# Mutating a minibinder against a Streptococcus equi TseB-like protein

The target is the cell wall elongation regulator TseB-like domain-containing protein from Streptococcus equi.

Target sequence: MFYLAIHDQFDKKSRLAEIAKSRAGVISIDHIDCYHGTQSYLSLFGKNKAGNTIIVTIEEHSEQLLLSRPSNGISAKEAQEIAYQAGARAIEAVTFGIENRKRIWEVAAQNGYYLIDFKTAKVIKKEVL

Starting binder: MSDEEAREAIQAIAVAHILDPEAEDFLEYSLGATPAEQVRQLLEQVTHPRYRAALEALLREVQ

Folding the sequences together gives this model.
């Protein structure tokens, strides 16, 4: 069971990489974020030939494709700072995702989780442990 | 126009749209939908007249 689940995740990332290259003109891949909320999303951060950064997101179940421009919202660094001001300590990961039809940054810290709205920079949710 | 050509045109319009600072902030559509359905999904989101015109012209070619 776990072996098949790991293999399935690898296949989904490989497919997203192929889509980003063939359909969004991505020539270099920076990283892929895996967000697991109400639905699961893979978000590829890549650059095209002109050096523009594009976020290519796929919903894992439906294969709904979402395209985003990083400059339309806050950066991962800004999300970390906002989470810190909201109480996050010892931040461990920052993950791009979709929740309630909104693009978000999930900031995972030692003391809890913080969801920051990508566009508005508002703290949407915090779950302090 | 073949389905493959239509899908290539859709992605070119969608990418140009998201890279244009005067256009809407992001786009979404279903990878498994037909080209005509994908164009209709994009037309529900796109307000910028240049990209709407391109999508409307493409819709006439694919439906």

The structures and binding effects described here may be plausible, but all are computed rather than measured.

## 1. I18M

I18M is predicted to bind far worse than the starting design. Ile18, in the binder's first helix, rests against target Ile54, Leu67 and Ser68, while its backbone hydrogen-bonds to Arg69. With methionine, no reliable complex emerges, suggesting that a long, flexible side chain suits this patch less than a compact, branched one.

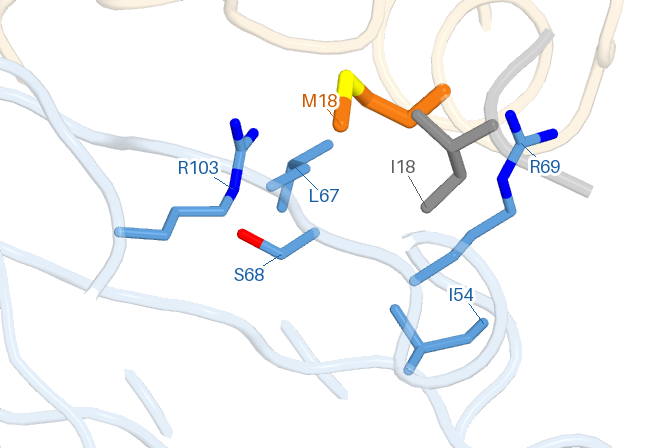
I18M near Ile54, Leu67, Ser68 and Arg69, with the old side chain gray, the new one orange and target residues blue. Only one of the repeated predictions is pictured each time, with dashes for its possible hydrogen bonds; the discussion ignores those that don't recur across predictions.

## 2. Y29F

Y29F leaves predicted binding essentially unchanged, so tyrosine stays. Either residue, on the binder's strand, lies against target Leu65 and pairs with it through a backbone hydrogen bond. The tyrosine hydroxyl appears dispensable.

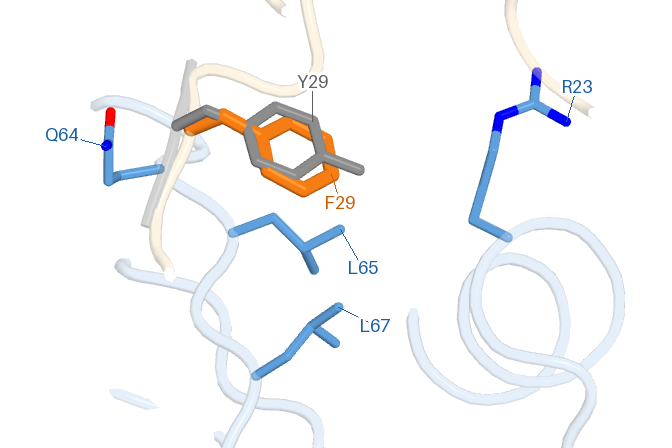
Y29F with target Arg23, Gln64, Leu65 and Leu67.

## 3. L31Q

L31Q brings a large predicted loss. Leu31, in the loop after the binder's strand, nestles against target Ile58 and Leu65 and shares a backbone hydrogen bond with Glu63. The mutant cannot be placed with confidence, probably because a polar amide covers those hydrophobic residues poorly.

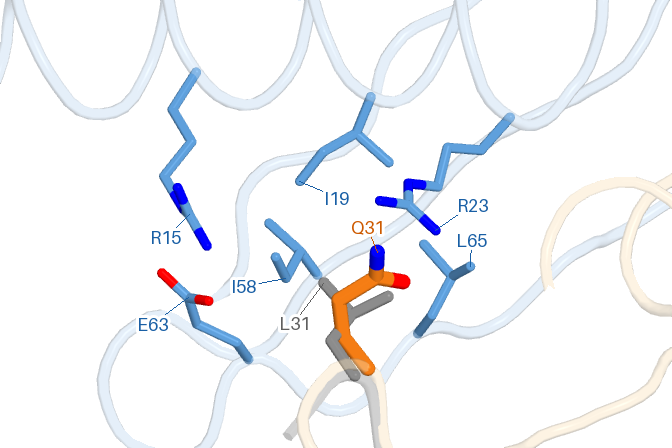
L31Q with target Ile19, Ile58, Glu63 and Leu65.

## 4. R7D+A23K+D25N+E28K

With R7D+A23K+D25N+E28K, predicted binding is reduced. In the working design, Arg7 sits near the like-charged target Arg23, Ala23 grazes target Arg69, and Glu28 leans on target Leu66. The binder's loop residue Asp25 forms salt bridges with target Arg103 and Lys119, which neutral asparagine cannot make. That could contribute, but the mutant's placement is uncertain and no single mutation can be blamed.

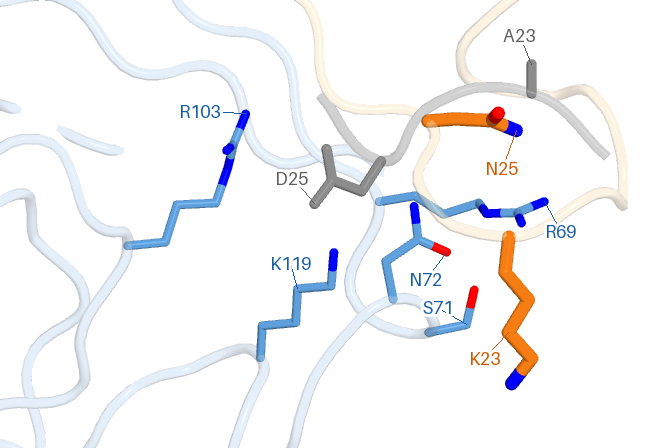
D25N and A23K with target Arg69, Asn72, Arg103 and Lys119.

## 5. A14L+P21D+E28R+Y29M

A14L+P21D+E28R+Y29M is predicted to be strongly deleterious. Binder Ala14 and Pro21 only brush target Leu67 and Arg69, respectively, while the strand's Glu28 and Tyr29 rest on target Leu66 and Leu65. The mutant has no dependable bound structure, and the effects of its mutations cannot be separated.

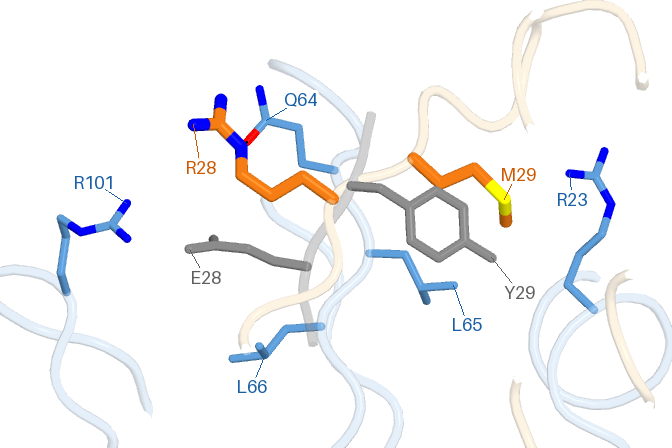
E28R and Y29M with target Arg23, Leu65, Leu66 and Arg101.

## 6. D20A

D20A is predicted to bind worse. The backbone of binder Asp20, in the loop after the first helix, hydrogen-bonds to target Arg69, whereas Ala20 hardly reaches that residue. Aspartate may help by shaping the loop or attracting the positive arginine.

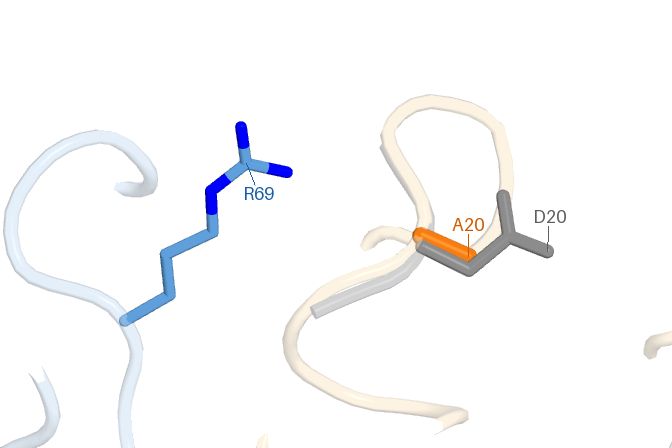
D20A beside target Arg69.

## 7. Y29S

Y29S sharply reduces predicted binding. Serine could in principle keep the backbone bond to target Leu65, yet no convincing complex forms. Since phenylalanine is tolerated here, the likely missing ingredient is the ring's broad contact with that leucine.

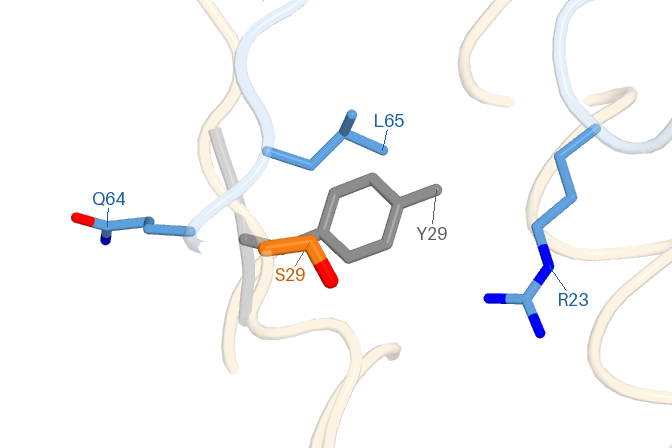
Y29S with target Arg23, Gln64 and Leu65.

## 8. E24R

For E24R, the prediction is a large loss. Binder Glu24 is a loop residue with no lasting target contact, and the mutant's position is unresolved, so the contacts do not explain this result.

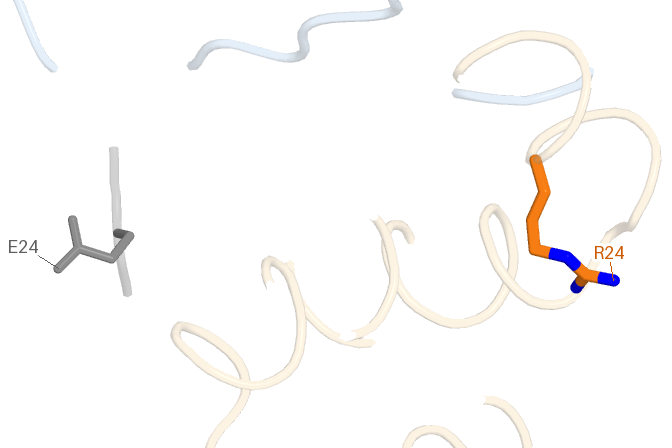
E24R laid onto the working design's pose, with no target residue close enough to draw.

## 9. V15A

V15A is predicted to be deleterious. Val15, on the binder's first helix, sits against target Ala24, and alanine keeps only a glancing touch. The smaller side chain seems to leave this hydrophobic contact underfilled.

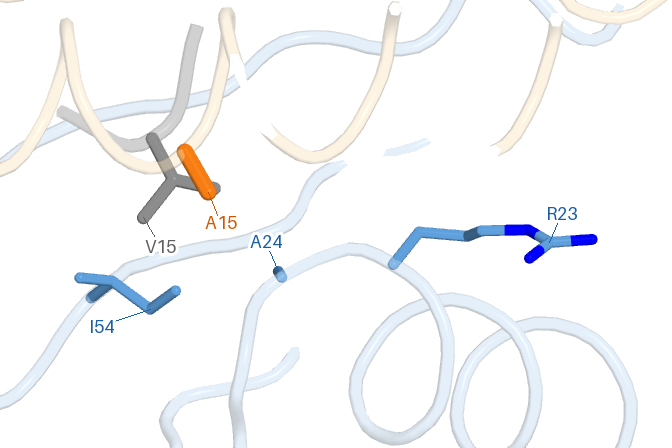
V15A with target Arg23, Ala24 and Ile54.

## 10. S2T

S2T is predicted to be neutral and is not kept. Neither serine nor threonine at the binder's N-terminal end engages the target consistently.

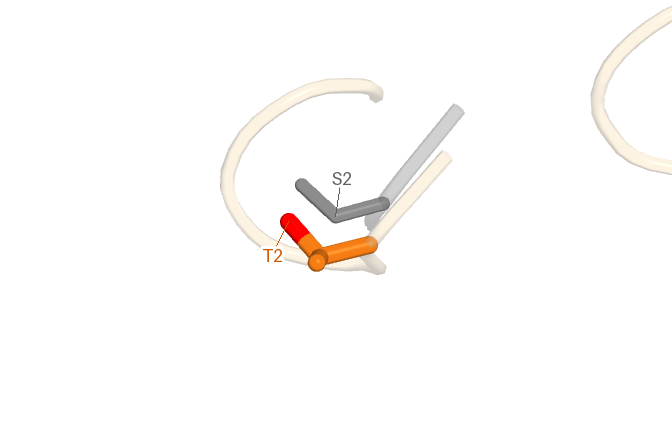
S2T, with no target residue near enough to show.

## 11. Q11D+I18D+S30Y+L31H

Q11D+I18D+S30Y+L31H is predicted to bind much worse, with no trustworthy placement. It alters binder Gln11, which touches target Arg23, and binder Ser30, which hydrogen-bonds to target Gln64. It also swaps the binder's hydrophobic Ile18 and Leu31 for charged or polar residues. Losing their packing is a plausible cause, though this mutant does not isolate it.

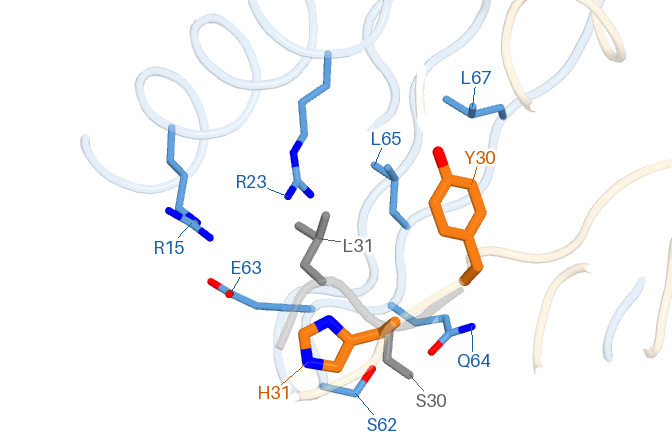
L31H and S30Y laid onto the working design's pose, near target Glu63, Gln64 and Leu65.

## 12. S30H

S30H gives a predicted loss. Ser30, on the binder's strand, hydrogen-bonds to target Gln64, and the bulkier histidine may be unable to fit in its place. The mutant's bound arrangement is too uncertain to confirm this.

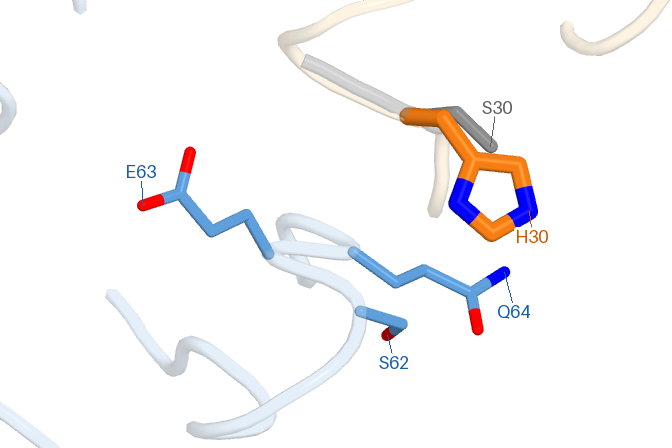
S30H with target Ser62, Glu63 and Gln64.

## 13. E28R

E28R brings a large predicted gain and becomes the working design. On the binder's strand, Glu28 rests on target Leu66. Arg28 keeps that contact, extends to target Gln64 and Arg101, and hydrogen-bonds to the Arg101 backbone. Its reach and hydrogen-bond donors apparently outweigh the repulsion between two arginines. Elsewhere, binder Glu4 gains a salt bridge with target Arg23, and binder Ser30 loses its bond to Gln64.

Mutant 5 also contains E28R, so its predicted loss presumably comes from the accompanying mutations or their combination.

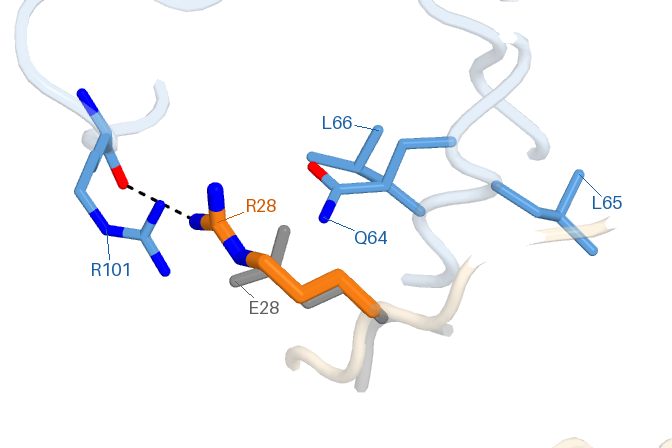
E28R with target Gln64, Leu65, Leu66 and Arg101.

## 14. Q11G+I18V+S30D+G32R

Adding Q11G+I18V+S30D+G32R improves predicted binding, and all four join E28R in the working design. Where the binder's loop residue Gly32 has no stable contact, Arg32 lies against target Glu63, forms a salt bridge with it and hydrogen-bonds to the backbone of target His61. Binder Val18 keeps isoleucine's contacts and adds packing against target Arg69.

Binder Gly11 largely lets go of target Arg23, which binder Arg7 now leans on despite their like charges, and the Glu4 salt bridge disappears. Binder Asp30, like the serine before it, only skims target Glu63 and Gln64. Arg32 offers an appealing explanation, but the credit belongs to the whole set.

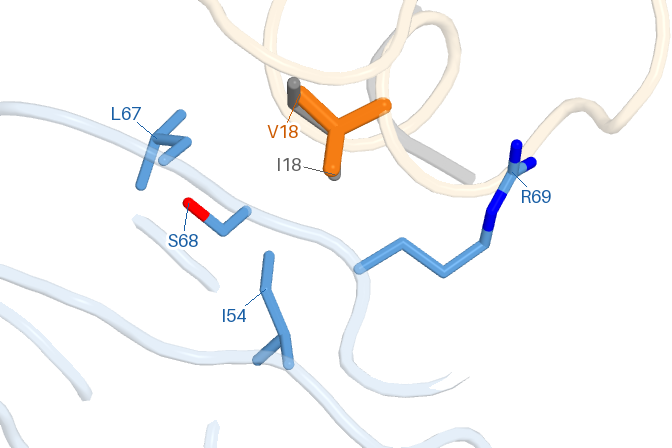
I18V with target Ile54, Leu67, Ser68 and Arg69.

## 15. V18G

Against the new working design, V18G is predicted to be strongly deleterious. Glycine retains the backbone hydrogen bond to target Arg69 but gives up valine's packing against Ile54, Leu67, Ser68 and Arg69. Binder Val15 also loses touch with target Ile54. Together with I18M, this points to a need for a branched hydrophobic side chain of moderate size.

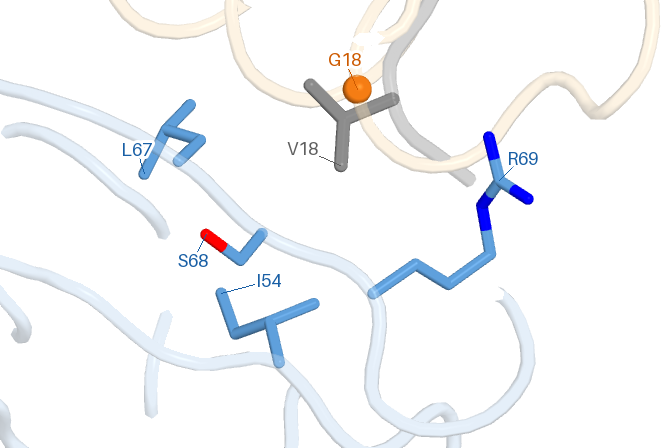
V18G with target Ile54, Leu67, Ser68 and Arg69.

## 16. L27Q

Predicted binding is reduced by L27Q. This binder strand position keeps its backbone pairing with target Leu67, so its own contacts do not explain the loss. The effect may be indirect: although new contacts appear elsewhere, binder Val15 and Val18 both leave target Ile54, and binder Arg28 loses its bond to target Arg101.

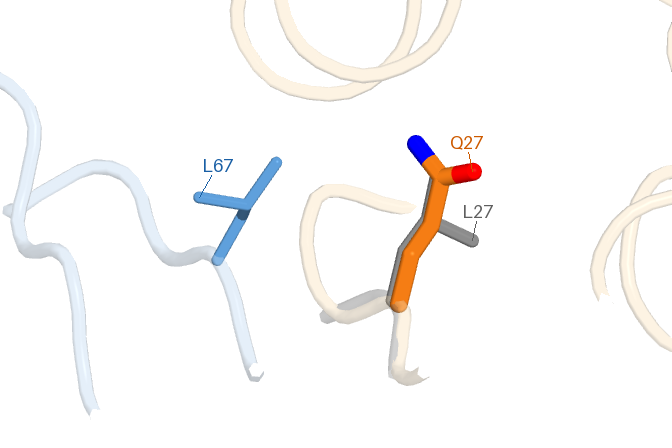
L27Q beside target Leu67.

## 17. G11D+V15W+D25Y+R32N

G11D+V15W+D25Y+R32N is predicted to bind far worse. On the binder's helix, Asp11 gains a salt bridge with target Arg23, and Trp15 adds contacts with target Val56 and Leu67. In its loops, Tyr25 rests on target Asn72, Phe118 and Lys119 but lacks aspartate's hydrogen bonds and its salt bridge to Arg103. Binder Asn32 hydrogen-bonds to target Glu63, giving up the salt bridge there and the bond to His61. The lost polar interactions may outweigh the added contacts, though no one mutation is isolated.

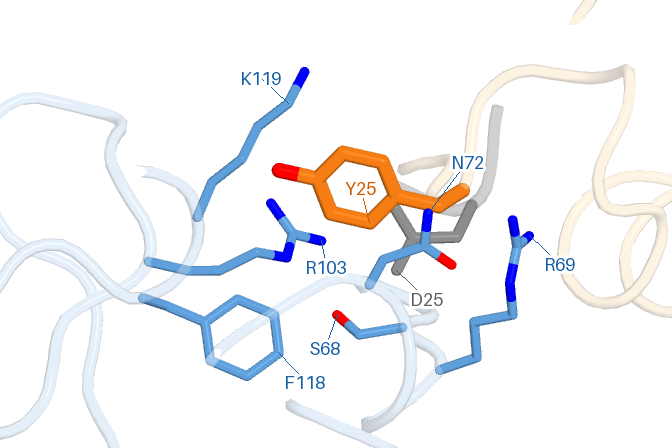
D25Y with target Arg69, Asn72, Arg103, Phe118 and Lys119.

## The final design and what the predictions favor

The best design is mutant 14, which carries Q11G+I18V+E28R+S30D+G32R and is predicted to bind far better than the start, with a confidently modelled interface.

Final binder: MSDEEAREAIGAIAVAHVLDPEAEDFLRYDLRATPAEQVRQLLEQVTHPRYRAALEALLREVQ

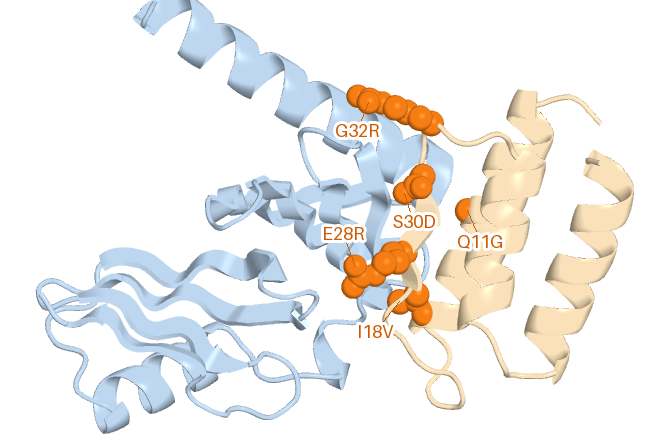
The final complex, with the target pale blue, the binder pale orange and side chains that differ from the start as orange spheres.

The predictions favor a binder that pairs its backbone with the target's, joining binder Leu27, Tyr29 and Leu31 to target Leu67, Leu65 and Glu63. Side chains matter here too: leucine is preferred to glutamine at 27 and 31, and either tyrosine or phenylalanine serves at 29. On the binder's helix, valine at 15 and valine or isoleucine at 18 cover the hydrophobic surface around target Ala24, Ile54 and Leu67.

Around this core, the predictions favor well-placed charged residues. The clearest case is binder Arg28, which reaches the backbone of target Arg101. Binder Asp20 is preferred to alanine beside target Arg69. Binder Asp25 and Arg32 complement target Arg103 and Glu63, though those positions change only in combined mutants.

The predictions argue against shrinking binder positions 15 or 29 to small residues, putting glycine or methionine at 18, or introducing histidine at 30 or arginine at 24.